Researcher: This site on a winged helix-turn-helix transcriptional regulator from Streptosporangiales mixes nonpolar side chains with acidic and basic ones. How does a binder cover the greasy surface without stranding a charge away from water?

The target sequence: MSKDIWKALVDEVQVAVMQLQNVSDAVDEAAATRLGINRTDMRCMGCVFAMGPLTAGELAAAARLSPSAATIAIDRLARAGYAERVRDEHDRRRVTVVPTPKAEYVARMVWGQLSEEDEAGLADYSEEQLILIRDFLRATVSRHARQADRIRQGEALTGTLGEESTAPSAGSAQA

The starting minibinder, 82 residues long: PPAKFSFRVIFKMYLTKKYLVEKGFPEVEEELDKLKKKFLKEIQGLDDEEFDKALLEYEDEVFEVFFEFQIKLAEKEEEEEQ

Folding the sequences together gives this model.
């Protein structure tokens, strides 16, 4: 009986982690839609908040974008009123991207309530309970990162997965 | 493809930095700038797996800095209550 209860609780914890990931992605998609920008633009806006001022090249590197994709994202953010290019007064060759007051306002409107609700939901936990929750979540992040690495390396070890199913069908026709 | 910055995480970084500056710890900006410059240099030429590790390490380092300043803030507030 206690083994059955233990297994059921473990299953529930595992499912909760999976559900959190799925719903968090939905929140990000809804936020991008509300702000009138795409997911890539929203990531760029975040980089500008956290690491700005940034040159376009630095933004491209941080967001894993080509230089042209970063320029397009900056242009879209500027047209939406969320970012602006600023020339450094001391080095006029240096142009950086900064967030606007509008960007901070809309980000607080979209994310601020959730952040406050998250903090309020944690207020009932003792220090020991918060440490337990934090440690579990950190361990979970580490396990997922290691699994991603193993999957990338495991494909090298097996070599033949999906070989036949990915071949172009046009090349198989012959006389 | 590599992991990507989460808007929620990086906006939390931004808000936490502003809070600590408001509470009298403007030197947090210099510490974060050091981490940013290290990260931007480190990610040059990395493949996807290497980038994933660098991203997580950068995020962890930033929140470690925040934790250190939160301890200083707690000590400051405790002194002010006496």
């Amino acid at each position: 009986m206690s083994k059955d209860i233990w297994k059921a609780l473990v299953d529930e914890v595992q499912v909760a982690v999976m559900q959190l990931q799925n719903v968090s992605d939905a929140v990000d998609e809804a936020a991008a839609t509300r702000l009138g920008i795409n997911r890539t633009d929203m990531r760029c806006m975040g980089c500008v908040f956290a690491m700005g001022p940034l040159t376009a090249g630095e933004l491209a590197a941080a967001a894993r974008l080509s230089p042209s994709a970063a320029t397009i994202a900056i242009d879209r953010l500027a047209r939406a009123g969320y970012a602006e290019r600023v020339r450094d007064e001391h080095d006029r060759r240096r142009v950086t991207v900064v967030p606007t007051p509008k960007a901070e306002y809309v980000a607080r409107m979209v994310w601020g309530q959730l952040s406050e609700e998250d903090e309020a939901g944690l207020a009932d936990y003792s220090e020991e309970q918060l440490i337990l929750i934090r440690d579990f979540l950190r361990a979970t992040v580490s396990r997922h990162a290691r699994q991603a690495d193993r999957i990338r390396q495991g494909e090298a070890l097996t070599g033949t997965l999906g070989e036949e199913s990915t071949a172009p069908s046009a090349g198989s026709a012959q006389a | 493809p590599p992991a990507k910055f989460s808007f929620r995480v990086i906006f939390k970084m931004y808000l936490t930095k502003k809070y600590l500056v408001e509470k009298g710890f403007p030197e947090v900006e210099e510490e974060l700038d050091k981490l940013k410059k290290k990260f931007l240099k480190e990610i040059q030429g990395l493949d996807d797996e290497e980038f994933d590790k660098a991203l997580l390490e950068y995020e962890d380092e930033v929140f470690e800095v925040f934790f250190e300043f939160q301890i200083k803030l707690a000590e400051k507030e405790e002194e002010e209550e006496q």

Modeller: Every structure and outcome here is a computed prediction, and none is an experimental measurement. At the start, the binder's first helix lies across target G46, F49 and W111, its second meets target M51 and E58, and its third reaches target R64 and R152. Each binder mutant is compared with the parent sequence, the best design so far.

Researcher: What happens with Y14H, I43K, E49K and L56V?

Modeller: A large predicted loss. In the first helix, H14 still touches target F49 but lacks the tyrosine's hydrogen bond to target E104. In the second, K43 gives up the contact with target A61. E49K removes a repulsion with target D149, yet any benefit is outweighed.

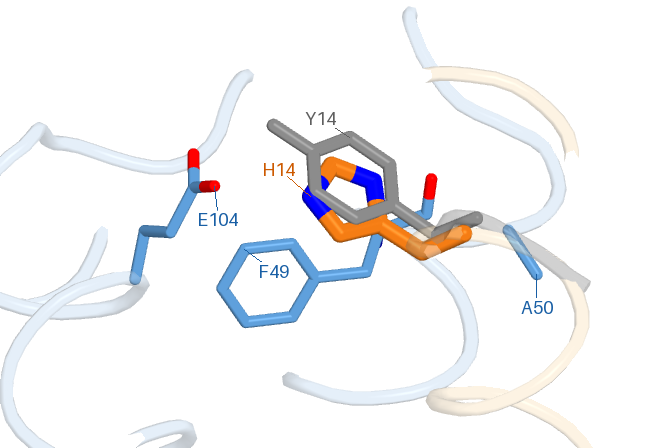
Y14H, with the old side chain in gray, the new one in orange, and target F49, A50 and E104 in blue. The close-ups each come from a single predicted structure, whose polar contacts are dashed; a bond that most other predictions lack is treated as absent in the text.

Researcher: And K4E, F5D, F11K and D52E?

Modeller: Predicted affinity decreases sharply, and the binder shifts position. In the opening loop, D5 loses the phenylalanine's contacts with target C47, M51 and A62. In the first helix, K11 leaves target F49, A107 and R108 for W111, while E52 in the third loses the salt bridge to target R152. Putting charges where rings covered nonpolar surface is a likely cause.

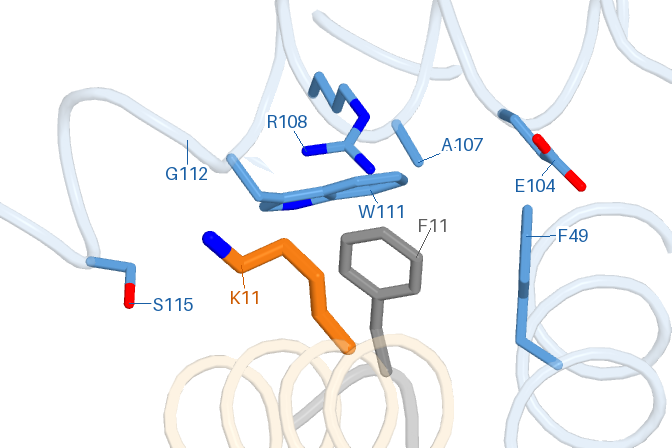
F11K beside target F49, A107, R108 and W111.

Researcher: How about F5Y, I10F and E49D?

Modeller: A large predicted gain, making this the parent sequence. In the first helix, F10 keeps the isoleucine's contacts with target G46, C47 and A50 and also reaches M51. Small target residues plausibly leave room for a ring. Binder D49 gains a salt bridge to target R152, though it remains near the like charge of D149, and binder Y5 moves onto target R43. The credit cannot be divided among the mutations.

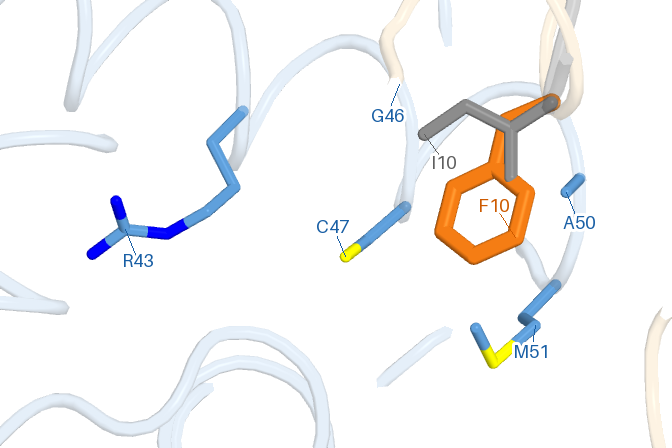
I10F with target G46, C47, A50 and M51.

Researcher: What do F7P, F11I, Y14Q and F51A do?

Modeller: This mutant comes out behind in the prediction. Binder F7, in the first helix, spans target M42, M45, G46, F49, A107 and W111, whereas proline reaches only M42 and W111. Binder Q14 also loses the hydrogen bond to target E104. New hydrogen bonds elsewhere apparently fail to make up for the missing rings.

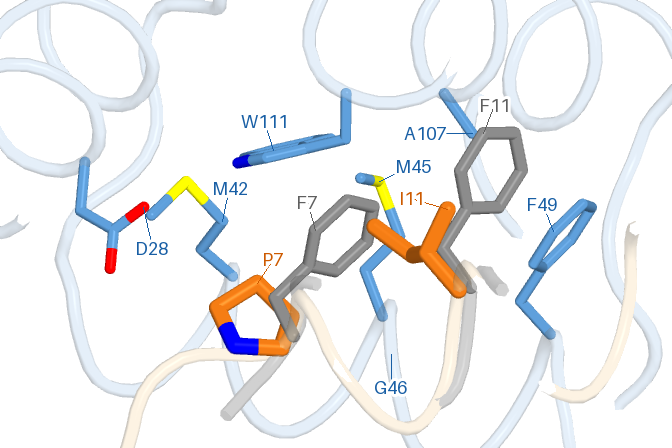
F7P and F11I among target M42, M45, F49 and W111.

Researcher: What about P2E, Y14R, K36R and Y58F?

Modeller: Predicted affinity is lower. Binder R14 makes a salt bridge with target E104 but loses the tyrosine's contact with P99. In the second helix, K36 hydrogen bonds to the target backbone at M51 and P53, and arginine bonds at A50 instead. Fit may matter more here than an added charge pair.

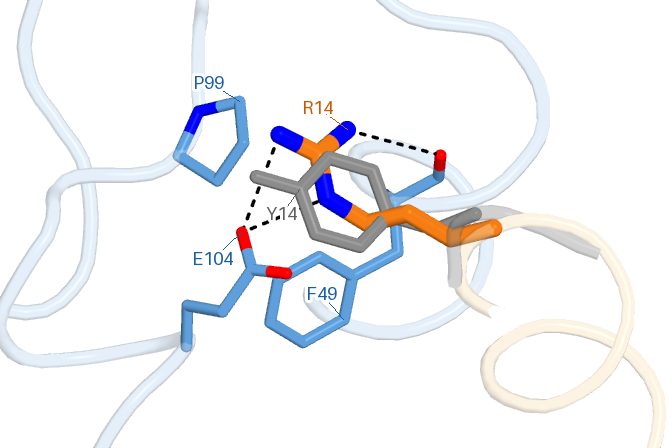
Y14R with target F49, P99 and E104.

Researcher: And K4H, F11Y and K36R?

Modeller: The mutant is predicted to bind more weakly. Binder Y11 hydrogen bonds to the backbone of target R108 but no longer touches E104. Binder R36 trades the lysine's backbone hydrogen bonds for a salt bridge with target E58, and binder F7 slips off target A107. The new polar contacts may not repay these disturbances.

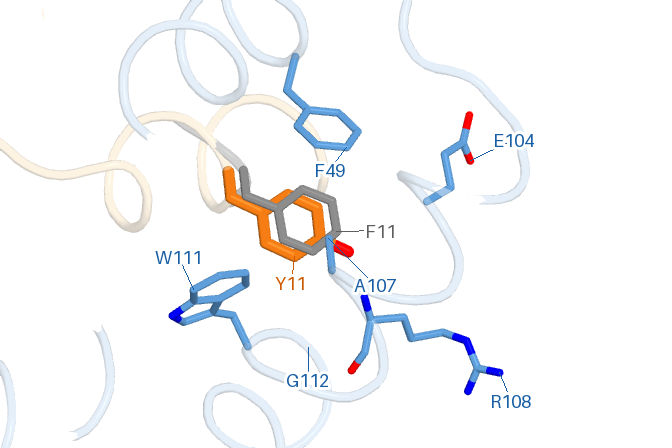
F11Y near target F49, A107, R108 and W111.

Researcher: How do Y5I, L15R and L40Y fare?

Modeller: They give a predicted loss. In the second helix, Y40 extends from target E58 to M51, A61 and A62, and I5 in the loop adds target C47. Binder R15 pairs with target E104 but sits near the positive R108. That repulsion may contribute, as may the lost salt bridge between binder R8 and target D118.

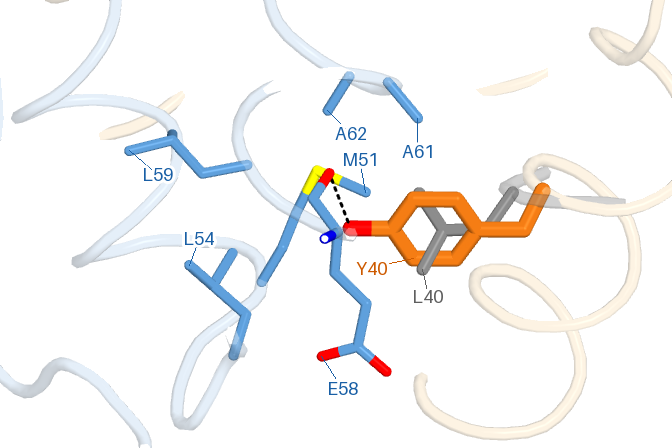
L40Y with target M51, E58, A61 and A62.

Researcher: What follows from S6N, I43T, D52S and Y58W?

Modeller: Predicted affinity increases, and this mutant becomes the parent sequence. In the third helix, W58 rests on target M51 as the tyrosine did, perhaps covering it better, and binder Y5 gains target C47, A62 and A63. However, binder T43 loses target A61, S52 loses the salt bridge to target R152, and position 6 still has no lasting contact. The contacts only partly explain the gain.

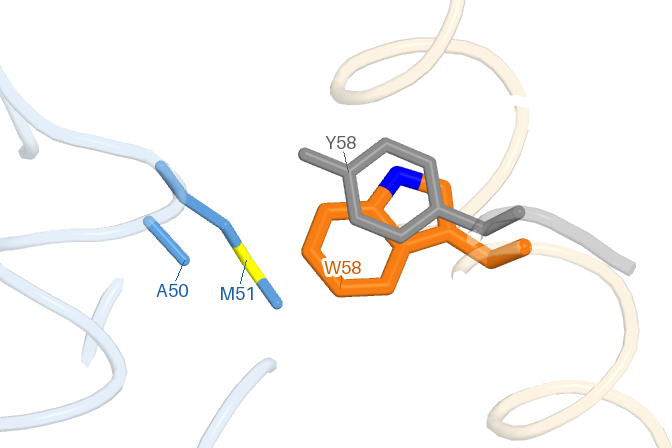
Y58W beside target A50 and M51.

Researcher: And F7D, F11L, Y14M and D47W?

Modeller: Predicted affinity is much lower. Binder D7 retains only target M42 from the phenylalanine's broad patch, where a carboxylate is probably costly to take out of water. Binder M14 cannot keep the tyrosine's hydrogen bond to target E104, and the salt bridge from binder D49 to target R152 disappears.

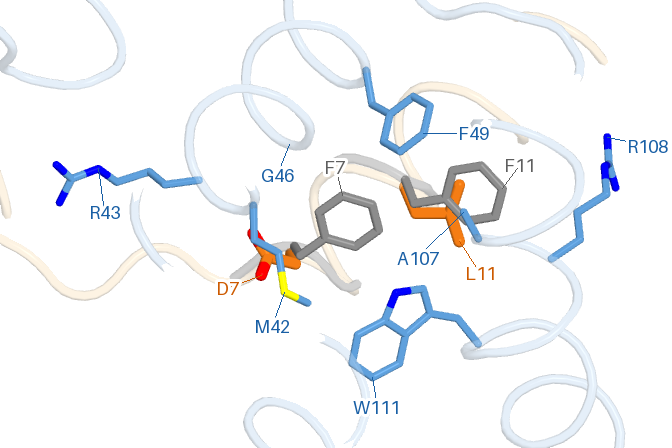
F7D and F11L with target M42, F49, A107 and W111.

Researcher: What about P1G, V9L, M13I and E81N?

Modeller: Predicted affinity is essentially unchanged, so the parent sequence stays. Binder positions 9 and 81 make no stable contact before or after, and I13 touches target A50 as methionine did. Binder G1 loosens the contact with target R152, apparently at little cost.

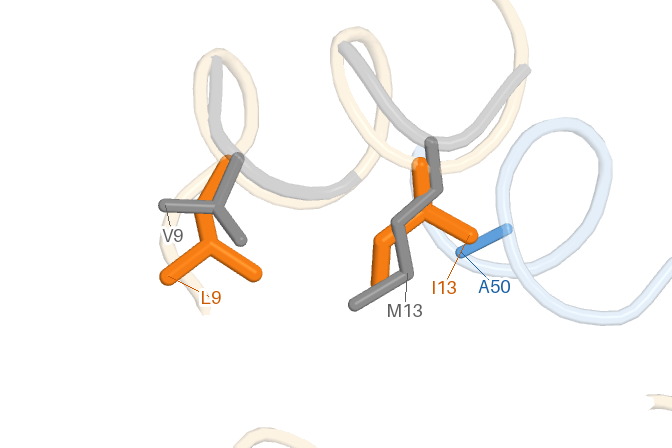
M13I and V9L, shown with target A50.

Researcher: How about Y5F, F10I, D49E and W58Y?

Modeller: This mutant comes out far behind in the prediction. All these mutations restore starting residues. Binder F5 loses the hydrogen bond to the backbone of target A62, I10 exchanges target C47 for F49, and E49 keeps its salt bridge but approaches the like charge of target D149. Binder R8 also loses its links to target L114, S115 and D118. Any of these could contribute.

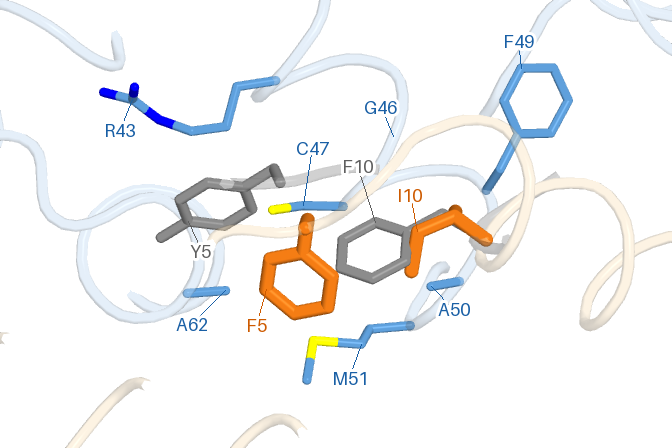
Y5F and F10I with target G46, C47, A50 and A62.

Researcher: What do P1I, F11Y and F51N give?

Modeller: Predicted affinity decreases. Binder Y11 again hydrogen bonds to the backbone of target R108 while leaving E104. In the third helix, N51 adds a hydrogen bond to target R64, and binder I1 loses target R152. Both mutants carrying F11Y fall behind, suggesting that the hydroxyl is unhelpful, although neither isolates it.

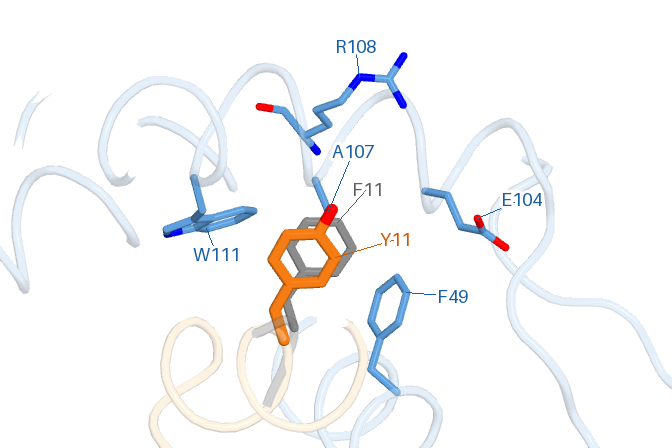
F11Y among target F49, E104, A107 and R108.

Researcher: And F7N, K36L and W58L?

Modeller: A predicted loss. Binder N7 hydrogen bonds to the backbone of target M42 but loses M45, G46, F49 and A107. Binder L36 has no amine to bond with the target backbone, and L58 only grazes target M51. Thinner cover over both nonpolar patches is a plausible reason.

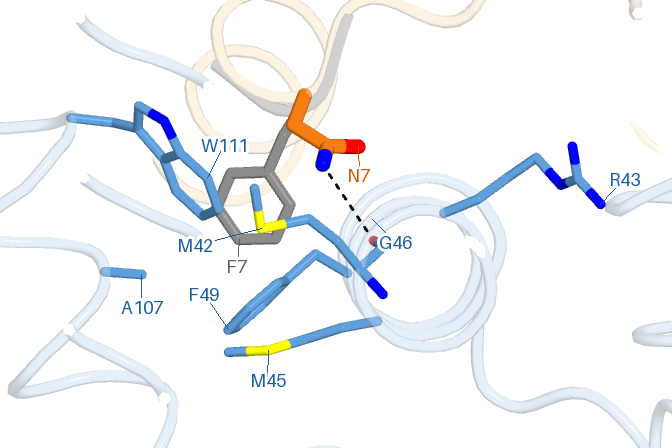
F7N with target M42, M45, G46, F49 and W111.

Researcher: What happens with F10I, L56T and W58Y?

Modeller: The mutant is predicted to bind far more weakly. Binder I10 again swaps target C47 for F49, T56 loses target V141, and Y58 still touches target M51. Sharing F10I and W58Y with another large loss, it suggests that the bigger rings fit better, without separating their effects.

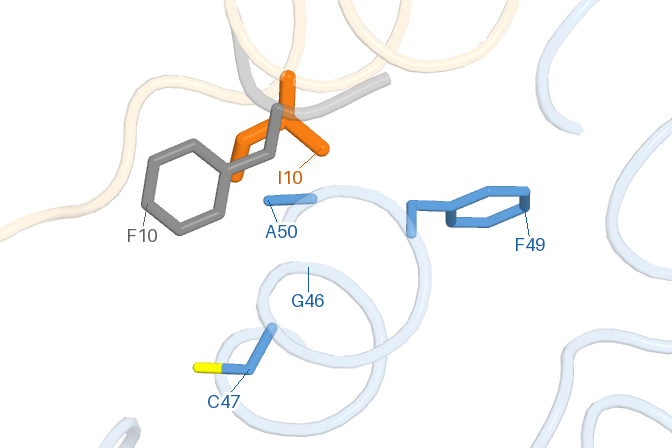
F10I beside target G46, C47, F49 and A50.

Researcher: How do Y14L, K36L and F51E fare?

Modeller: Predicted affinity decreases greatly. The binder cannot be placed reliably, so its new contacts are unknown. In the parent sequence, Y14 hydrogen bonds to target E104, K36 bonds to the target backbone, and F51 leans against target R64. Leucine side chains cannot supply those bonds, which may be part of the cause.

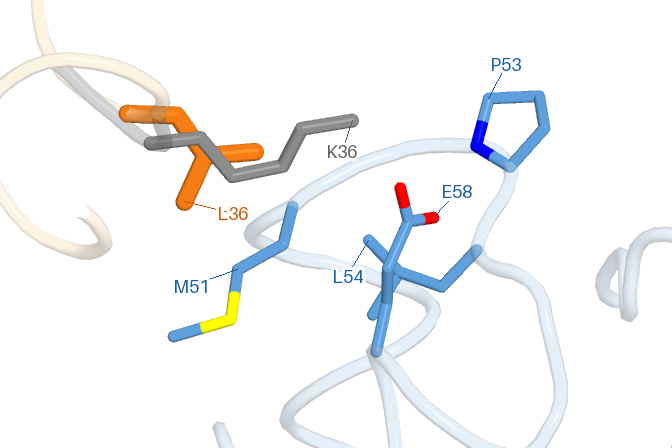
K36L with target M51, P53, L54 and E58.

Researcher: And Y5F, Y14G and K36L?

Modeller: The predicted loss is large. Binder G14 has no side chain to cover target F49, P99 and E104, and glycine tends to destabilize helices. Binder F5 and L36 keep some nonpolar contact but lose their hydrogen bonds to the target backbone, which probably adds to the cost.

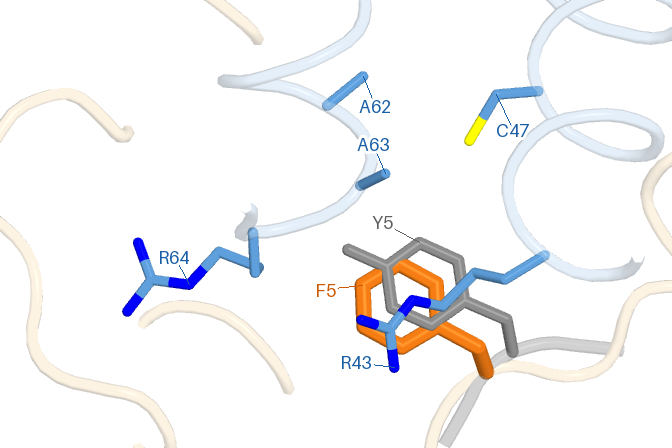
Y5F near target R43, C47, A62 and A63.

Researcher: What about L15K, L40F and L46F?

Modeller: It comes out behind in the prediction. Binder F40 gains target L54 and loses A61, while binder K36 loses its own contact with L54, perhaps crowded by the ring. Binder K15 makes no lasting contact, and F46, in a loop, keeps its backbone hydrogen bond to target R64.

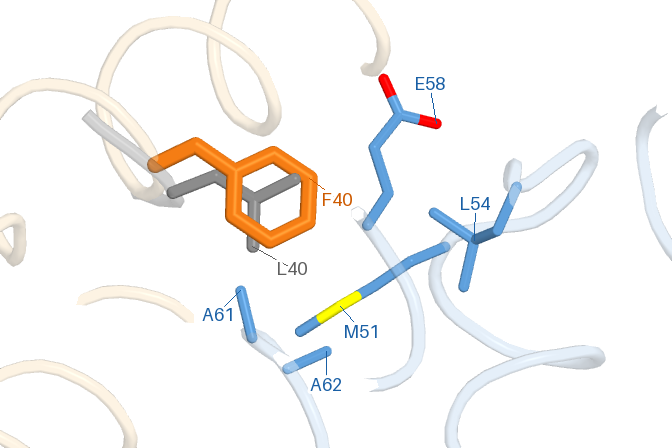
L40F with target L54, E58, A61 and A62.

Researcher: Which design is best overall?

Modeller: The one carrying F5Y, I10F and E49D together with S6N, I43T, D52S and Y58W. It is predicted to bind far more tightly than the start, with a confidently modelled interface.

Its sequence: PPAKYNFRVFFKMYLTKKYLVEKGFPEVEEELDKLKKKFLKETQGLDDDEFSKALLEWEDEVFEVFFEFQIKLAEKEEEEEQ

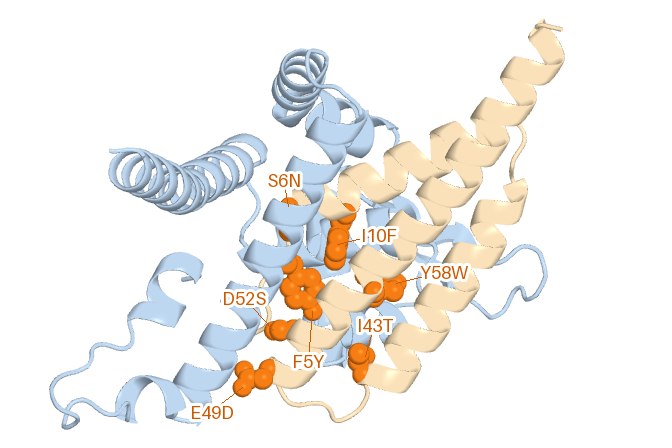
The final complex, with the target in pale blue, the binder in pale orange, and side chains that differ from the start as orange spheres.

Researcher: So what does this target want from a binder?

Modeller: Because the mutations come in groups, single-position preferences are inferences. The predictions favor an aromatic face on the first helix: F7 across the target patch containing M42, F49 and W111, F10 over target G46, C47 and A50, F11 against target F49 and A107, and Y14 touching target F49 while hydrogen bonding to E104.

Around that core, they favor binder Y5 and K36, both hydrogen bonded to the target backbone, W58 on target M51, and leucine over a ring at binder position 40. Complementary charges complete the modelled interface, with binder R8 meeting target D118 and binder D49 meeting target R152.

They disfavor replacing the core rings with charged or smaller side chains, replacing binder K36 with leucine or arginine, and giving up nonpolar fit for an extra hydrogen bond or salt bridge.